# Side-chain requirements of a minibinder against human C11orf68

An arginine projects from a helix of the human UPF0696 protein C11orf68, at a site that also holds aspartates, leucines and an exposed strand edge. Here an 80-residue minibinder against this site is edited, and each variant is compared with the template, the best design so far. All structures and binding outcomes are computed, and none comes from measurement.

Target: EDGFTAEHLAAEAMAADMDPWLVFDARTTPATELDAWLAKYPPSQVTRYGDPGSPNSEPVGWIAVYGQGYSPNSGDVQGLQAAWEALQTSGRPITPGTLRQLAITHHVLSGKWLMHLAPGFKLDHAWAGIARAVVEGQLQVAKVSPRAKEGGRQVICVYTDDFTDRLGVLEADSAIRAAGIKCLLTYKPDVYTYLGIYRANRWHLCPTLYESRFQLGGSARGSRVLDRANNVELT

Starting binder: SETIEVTVTEETSPEEVAEEIVKALEEGAEKVRLTAYGREAIERALEAIIIVAKRLGYRITVTIEKEDGKTIYTISLEKE

Co-folded model of the target and the binder:
Amino acid sequence: EDGFTAEHLAAEAMAADMDPWLVFDARTTPATELDAWLAKYPPSQVTRYGDPGSPNSEPVGWIAVYGQGYSPNSGDVQGLQAAWEALQTSGRPITPGTLRQLAITHHVLSGKWLMHLAPGFKLDHAWAGIARAVVEGQLQVAKVSPRAKEGGRQVICVYTDDFTDRLGVLEADSAIRAAGIKCLLTYKPDVYTYLGIYRANRWHLCPTLYESRFQLGGSARGSRVLDRANNVELT
Amino acid sequence: SETIEVTVTEETSPEEVAEEIVKALEEGAEKVRLTAYGREAIERALEAIIIVAKRLGYRITVTIEKEDGKTIYTISLEKE
């Protein structure tokens, strides 16, 4: 149990969500402008709070690309949270199936593939590949954290619209691999984030549903995807 | 045959399908193919697969395909 760590991570996430975002929105911006935008705002150089010499003078919470087909729909988050509180006081068991059913009932179905990379060329190259895949329609929406003052790894989040649609989640993994990404990916449904359930939680829930590992050698997906909780490999 | 076919519907018992799958694999089937159409049937097929995985106690591989609007889960005995 690392309650203080989970609380600090939640506070940092809320702050980033509330600060301005740098957005390339393919629904309103021609695809031909993407390369210039990527050159202007490489994630290894965009600073969280607008440091001198960075391309941004104001705080940036996230850098994001929205695809042509992106339609924001967070579902019934308030109903989800209310049902979660009622469930906790009901005495009924809380399991991964419980969370899945709450997400389905309240239509809070989005989730994300995550990758962590150090600042520099590799991060910027990976982000550019992901951003192009979003604009070209292979992925729907992605975001990357800006550079923190103290350094450390940055995160790229690649969203899918339904974590219960395993084929759709695998297709997103394949599109990420097609963009040349070879690092470890982990998949987390947004329902855990909205309920404040992180790795260290009192119910021993695992917010990471899948791990994707790059696989050289001709497989259609380019990776092996493991559902560790159920010991099932998805292909 | 080496491949056993199971159609999963919104009326299917995941527990009974899981029993059928485990029996087929124990009797030498190399693959079991579950076909499901619609969210409820897909959820029942998934539940059955999870029951099979728990019952067998070792990692199984599930291939997921979509064909004519149907979701096809193919279970193989190949281990990591």

The arginine is Arg166. Residues numbered 100 and above belong to the target, and all others named here to the binder. Initially, the binder's second helix lies against Arg166, while its third strand pairs with the backbone of Glu233 and Thr235.

## 1. Position 43

By the model's reckoning, changing glutamate 43 to aspartate gives a far stronger binder, which becomes the template. The shorter side chain loses its salt bridge to Arg100 and has no steady partner. Elsewhere, Arg39 gains contacts with Leu167 and Glu171, and Glu47 pairs with Arg166, so the benefit may be indirect.

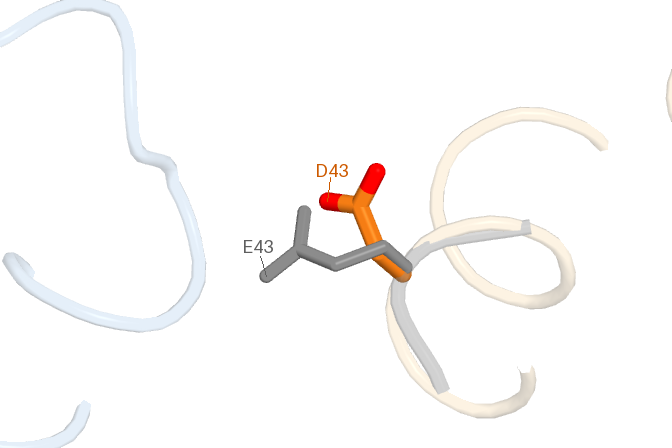
Glutamate 43 to aspartate, overlaid on the new pose, with the old side chain gray and the new orange; target residues, otherwise blue, are too distant to appear. The close-ups each come from a single predicted structure, whose polar contacts are dashed; the discussion ignores those that don't recur across predictions.

## 2. Positions 43, 60 and 62

With aspartate 43 to glutamate, isoleucine 60 to phenylalanine and valine 62 to isoleucine, the predicted hold loosens greatly. In the template, Ile60 and Val62 pair with the target's strand and rest on Val232 and Leu234. Larger side chains might crowd this seam, but the variant cannot be placed reliably.

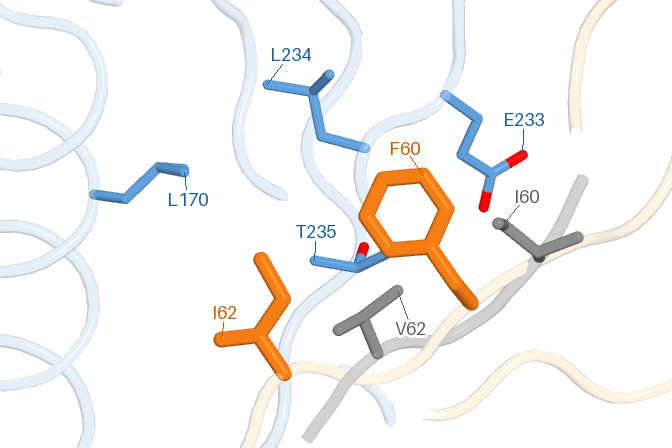
Valine 62 to isoleucine and isoleucine 60 to phenylalanine, overlaid on the new pose, near Leu170, Glu233, Leu234 and Thr235.

## 3. Positions 42, 43 and 50

Following isoleucine 42 to leucine, aspartate 43 to glutamate and isoleucine 50 to valine, the target is predicted to be bound far worse. The template's Ile42 meets Leu167, and Ile50 meets Arg166 and Asn230. No dependable structure shows what replaces this packing.

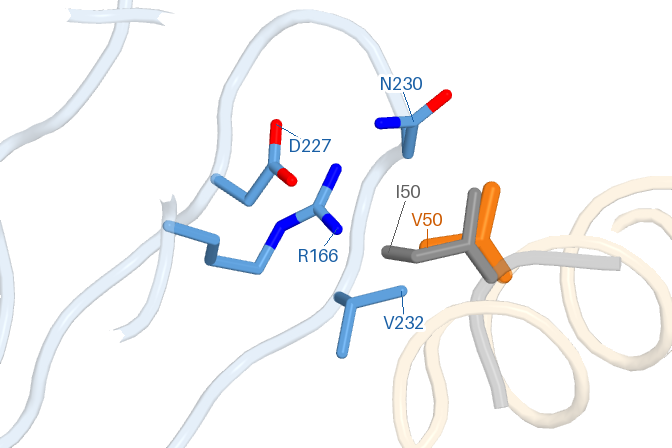
Isoleucine 50 to valine, beside Arg166, Asp227, Asn230 and Val232.

## 4. Positions 43 and 64

The variant with aspartate 43 to glutamate and isoleucine 64 to leucine, set against the template, is a far weaker binder in the model. Glu43 sits near the like-charged Asp165, and the bridge from Glu47 to Arg166 disappears. Leu64 keeps Arg221 and the backbone bond to Thr235 but loses Leu234. Repulsion and poorer packing could both contribute.

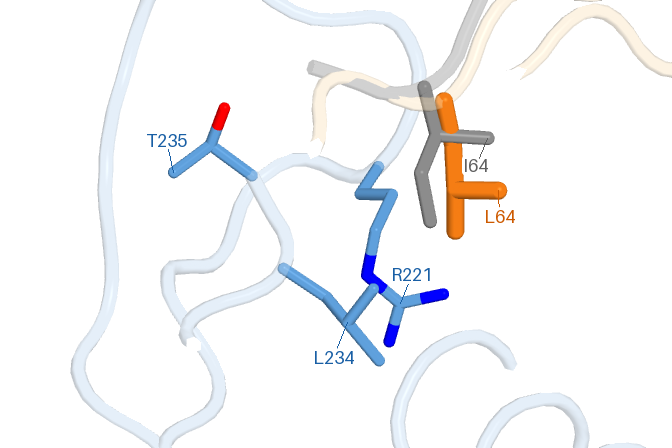
Isoleucine 64 to leucine, with Arg221, Leu234 and Thr235.

## 5. Positions 43 and 71

Once aspartate 43 is changed to glutamate and threonine 71 to valine, binding is expected to fall sharply. Neither old residue steadily touches the target, and the new arrangement is uncertain. Variants 2 to 5 all restore Glu43, making it a plausible common cause on this template.

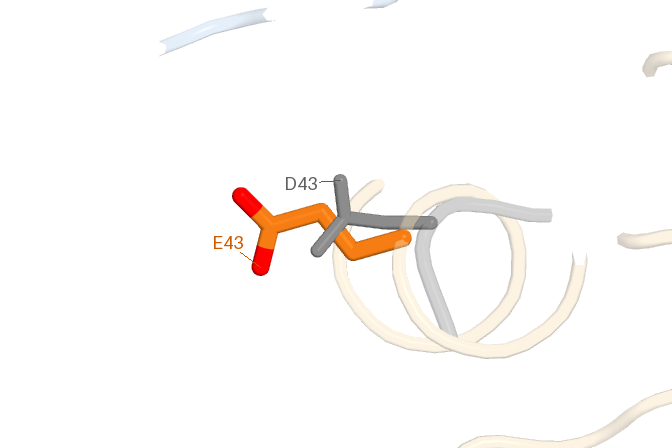
Aspartate 43 to glutamate, with no target residue near enough to draw.

## 6. Positions 46 and 52

Leucine 46 to tryptophan with valine 52 to alanine gives, by the model's reckoning, a stronger binder, and both edits are carried forward. Trp46 keeps the contact with Arg166 and also reaches Leu234, whereas position 52 has no steady partner before or after. The broad indole, suited to both arginine and aliphatic surfaces, is the likelier contributor, though it is not tested alone. Arg39 also shifts from Asp165, Leu167 and Glu171 to Ile104, Asp162 and Thr164.

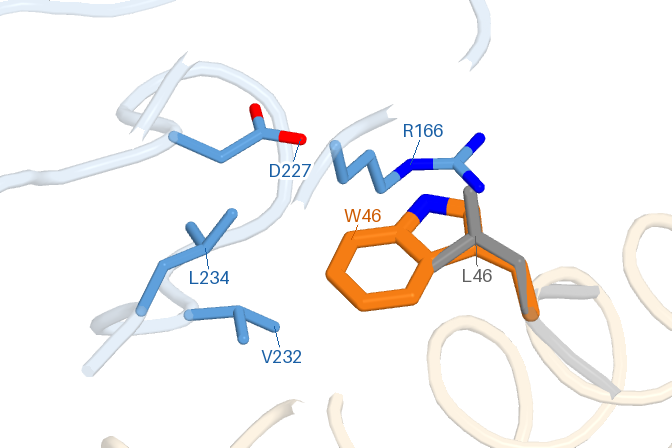
Leucine 46 to tryptophan, overlaid on the new pose, among Arg166, Asp227, Val232 and Leu234.

## 7. Positions 43, 59 and 78

With aspartate 43 to glutamate, arginine 59 to lysine and glutamate 78 to lysine, the predicted hold is essentially unchanged. Asp43 now bridges to Arg100 in the template, and Glu43 adds Arg166. Lys59 gives up Leu226 and Asn231 but escapes the positive Arg224 and Arg228, while position 78 switches its salt bridge from Arg224 to Glu233. Two backbone bonds between the strands are lost, perhaps offsetting the better charge pairing.

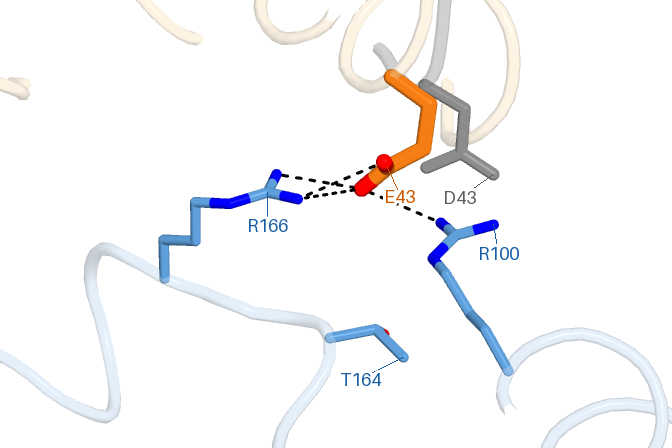
Aspartate 43 to glutamate, with Arg100, Thr164 and Arg166.

## 8. Positions 43 and 61

Following aspartate 43 to glutamate and threonine 61 to valine, the target is predicted to be bound about as well as before. Glu43 spans Arg100 and Arg166 and lies against Ile104 and Thr164, while either residue at 61 only grazes Glu233 and Thr235. The added contacts bring no evident gain, and the template stands.

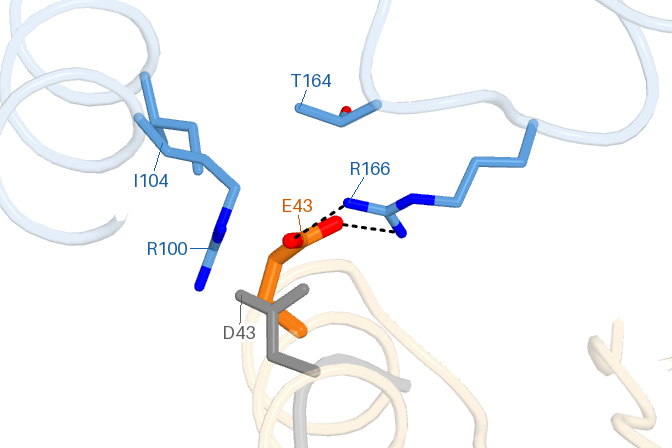
Aspartate 43 to glutamate, among Arg100, Ile104, Thr164 and Arg166.

## 9. Position 46

The tryptophan 46 to glutamate variant is a weaker binder than the template in the model. A salt bridge to Arg166 replaces packing against Arg166 and Leu234. Arg39 also loses Ile104 and Asp162, and Ile64 its backbone bond to Thr235. Complementary charge apparently cannot replace a broad nonpolar surface here.

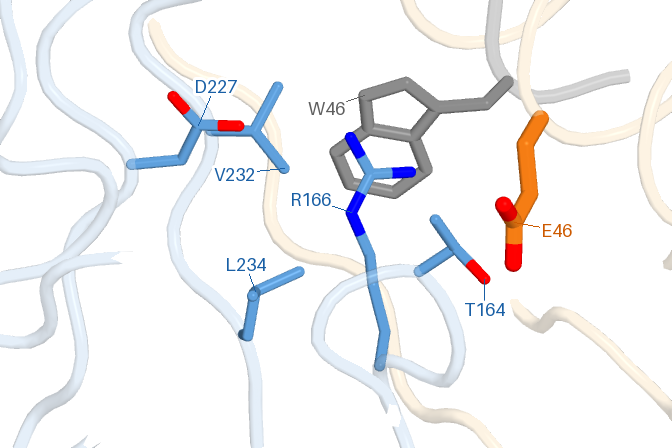
Tryptophan 46 to glutamate, with Thr164, Arg166, Asp227, Val232 and Leu234.

## 10. Positions 42, 43 and 66

With isoleucine 42 to methionine, aspartate 43 to glutamate and lysine 66 to arginine, binding is expected to increase, and all three enter the template. Ile42 only brushes Arg166, whereas Met42 settles against Thr164. Glu43 again adds Arg166, Ile104 and Thr164. Arg66 turns a marginal contact with Leu167 into packing and pairs with Asp165. The edits may act together around this stretch of the target.

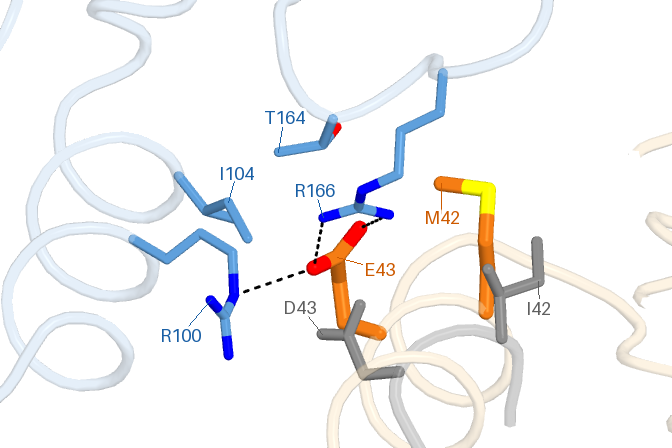
Aspartate 43 to glutamate and isoleucine 42 to methionine, near Arg100, Ile104, Thr164 and Arg166.

## 11. Position 42

By the model's reckoning, changing methionine 42 to isoleucine gives about as good a binder. Packing against Thr164 yields to a glancing contact with Arg166, suggesting that this packing is dispensable. The template keeps Met42.

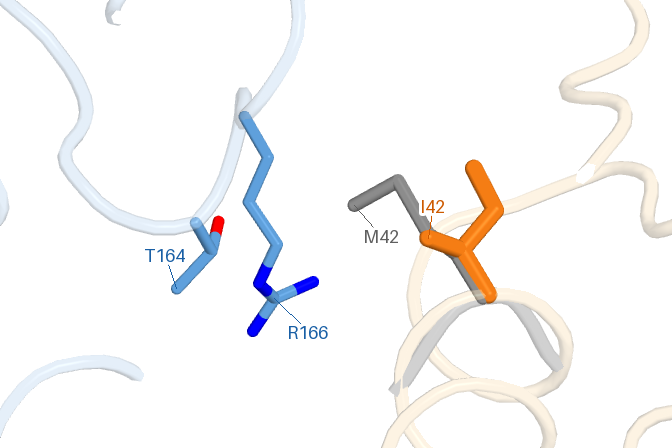
Methionine 42 to isoleucine, beside Thr164 and Arg166.

## 12. Positions 61 and 65

With threonine 61 to valine and glutamate 65 to arginine, the predicted hold loosens. Both positions stay peripheral, 61 skimming Glu233 and Thr235 and 65 skimming Leu167, so their own contacts do not explain the result. The cost may be indirect, since Glu43 loses Ile104 and Thr164, and Ile64 loses Leu167.

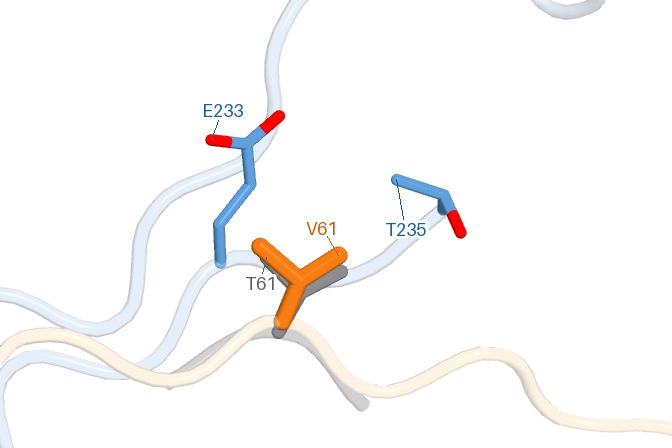
Threonine 61 to valine, beside Glu233 and Thr235.

## 13. Positions 26 and 61

Following glutamate 26 to lysine and threonine 61 to valine, the target is predicted to be bound about equally well. Position 26 has no steady contact either way, and Val61 now rests more fully on Glu233. Valine thus seems tolerated, which points tentatively to Arg65 as the liability in variant 12.

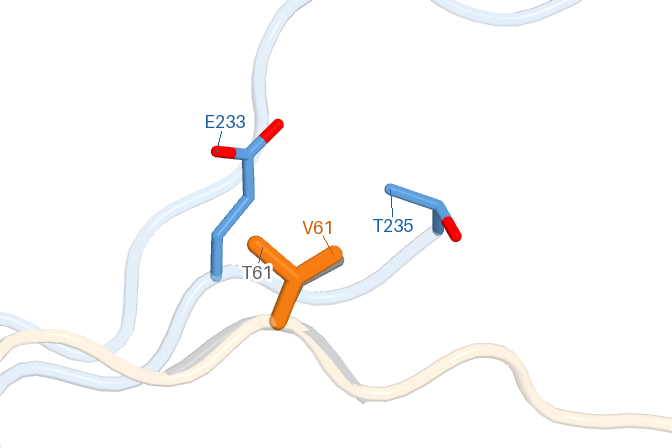
Threonine 61 to valine, with Glu233 and Thr235.

## 14. Positions 38, 42 and 66

After glycine 38 to serine, methionine 42 to isoleucine and arginine 66 to lysine, binding is expected to stay roughly level. Position 38 remains without a steady partner, and Ile42 loses Thr164. Lys66 loses Leu167 but retains the bridge to Asp165, so positive charge may suffice there.

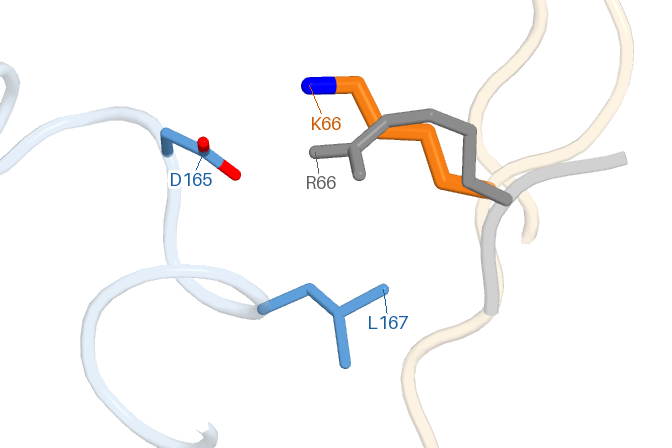
Arginine 66 to lysine, with Asp165 and Leu167.

## The resulting design and the site's preferences

Variant 10 is the best overall and is predicted to bind far better than the start, with a confidently modelled interface. It carries Met42, Trp46, Ala52 and Arg66, with position 43 back at glutamate.

Final binder: SETIEVTVTEETSPEEVAEEIVKALEEGAEKVRLTAYGREAMERAWEAIIIAAKRLGYRITVTIEREDGKTIYTISLEKE

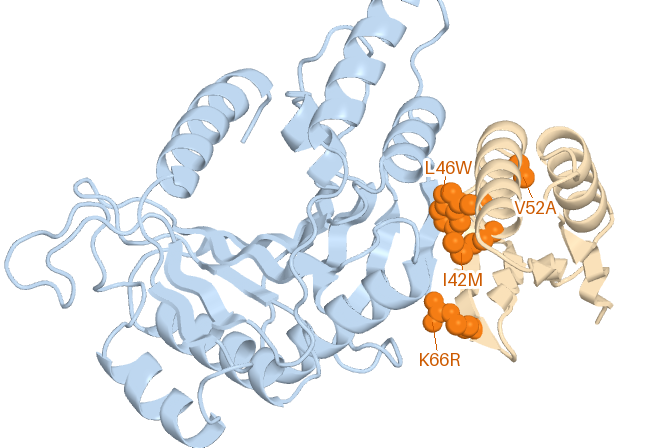
The final complex, with the target pale blue, the binder pale orange and side chains that differ from the start as orange spheres.

The predictions favor a binder strand whose backbone pairs with Asn231, Glu233 and Thr235, while the branched, nonpolar Ile60, Val62 and Ile64 cover Val232, Leu234 and Leu167. On the helix, they favor a large aromatic at 46 across Arg166 and Leu234, with Ile50 against Asn230. Complementary charges surround this core: Arg39 meets Asp162, arginine or lysine at 66 meets Asp165, and an acid at 43 meets Arg100. The preferred length of that acid appears to depend on context, with aspartate favored initially and glutamate accommodated once Trp46 and Ala52 are present. Position 42 accepts methionine or isoleucine.

The predictions argue against glutamate at 46. Arginine at 65, larger residues at 60 and 62, and leucine at 64 also warrant caution, although each appears only alongside other edits.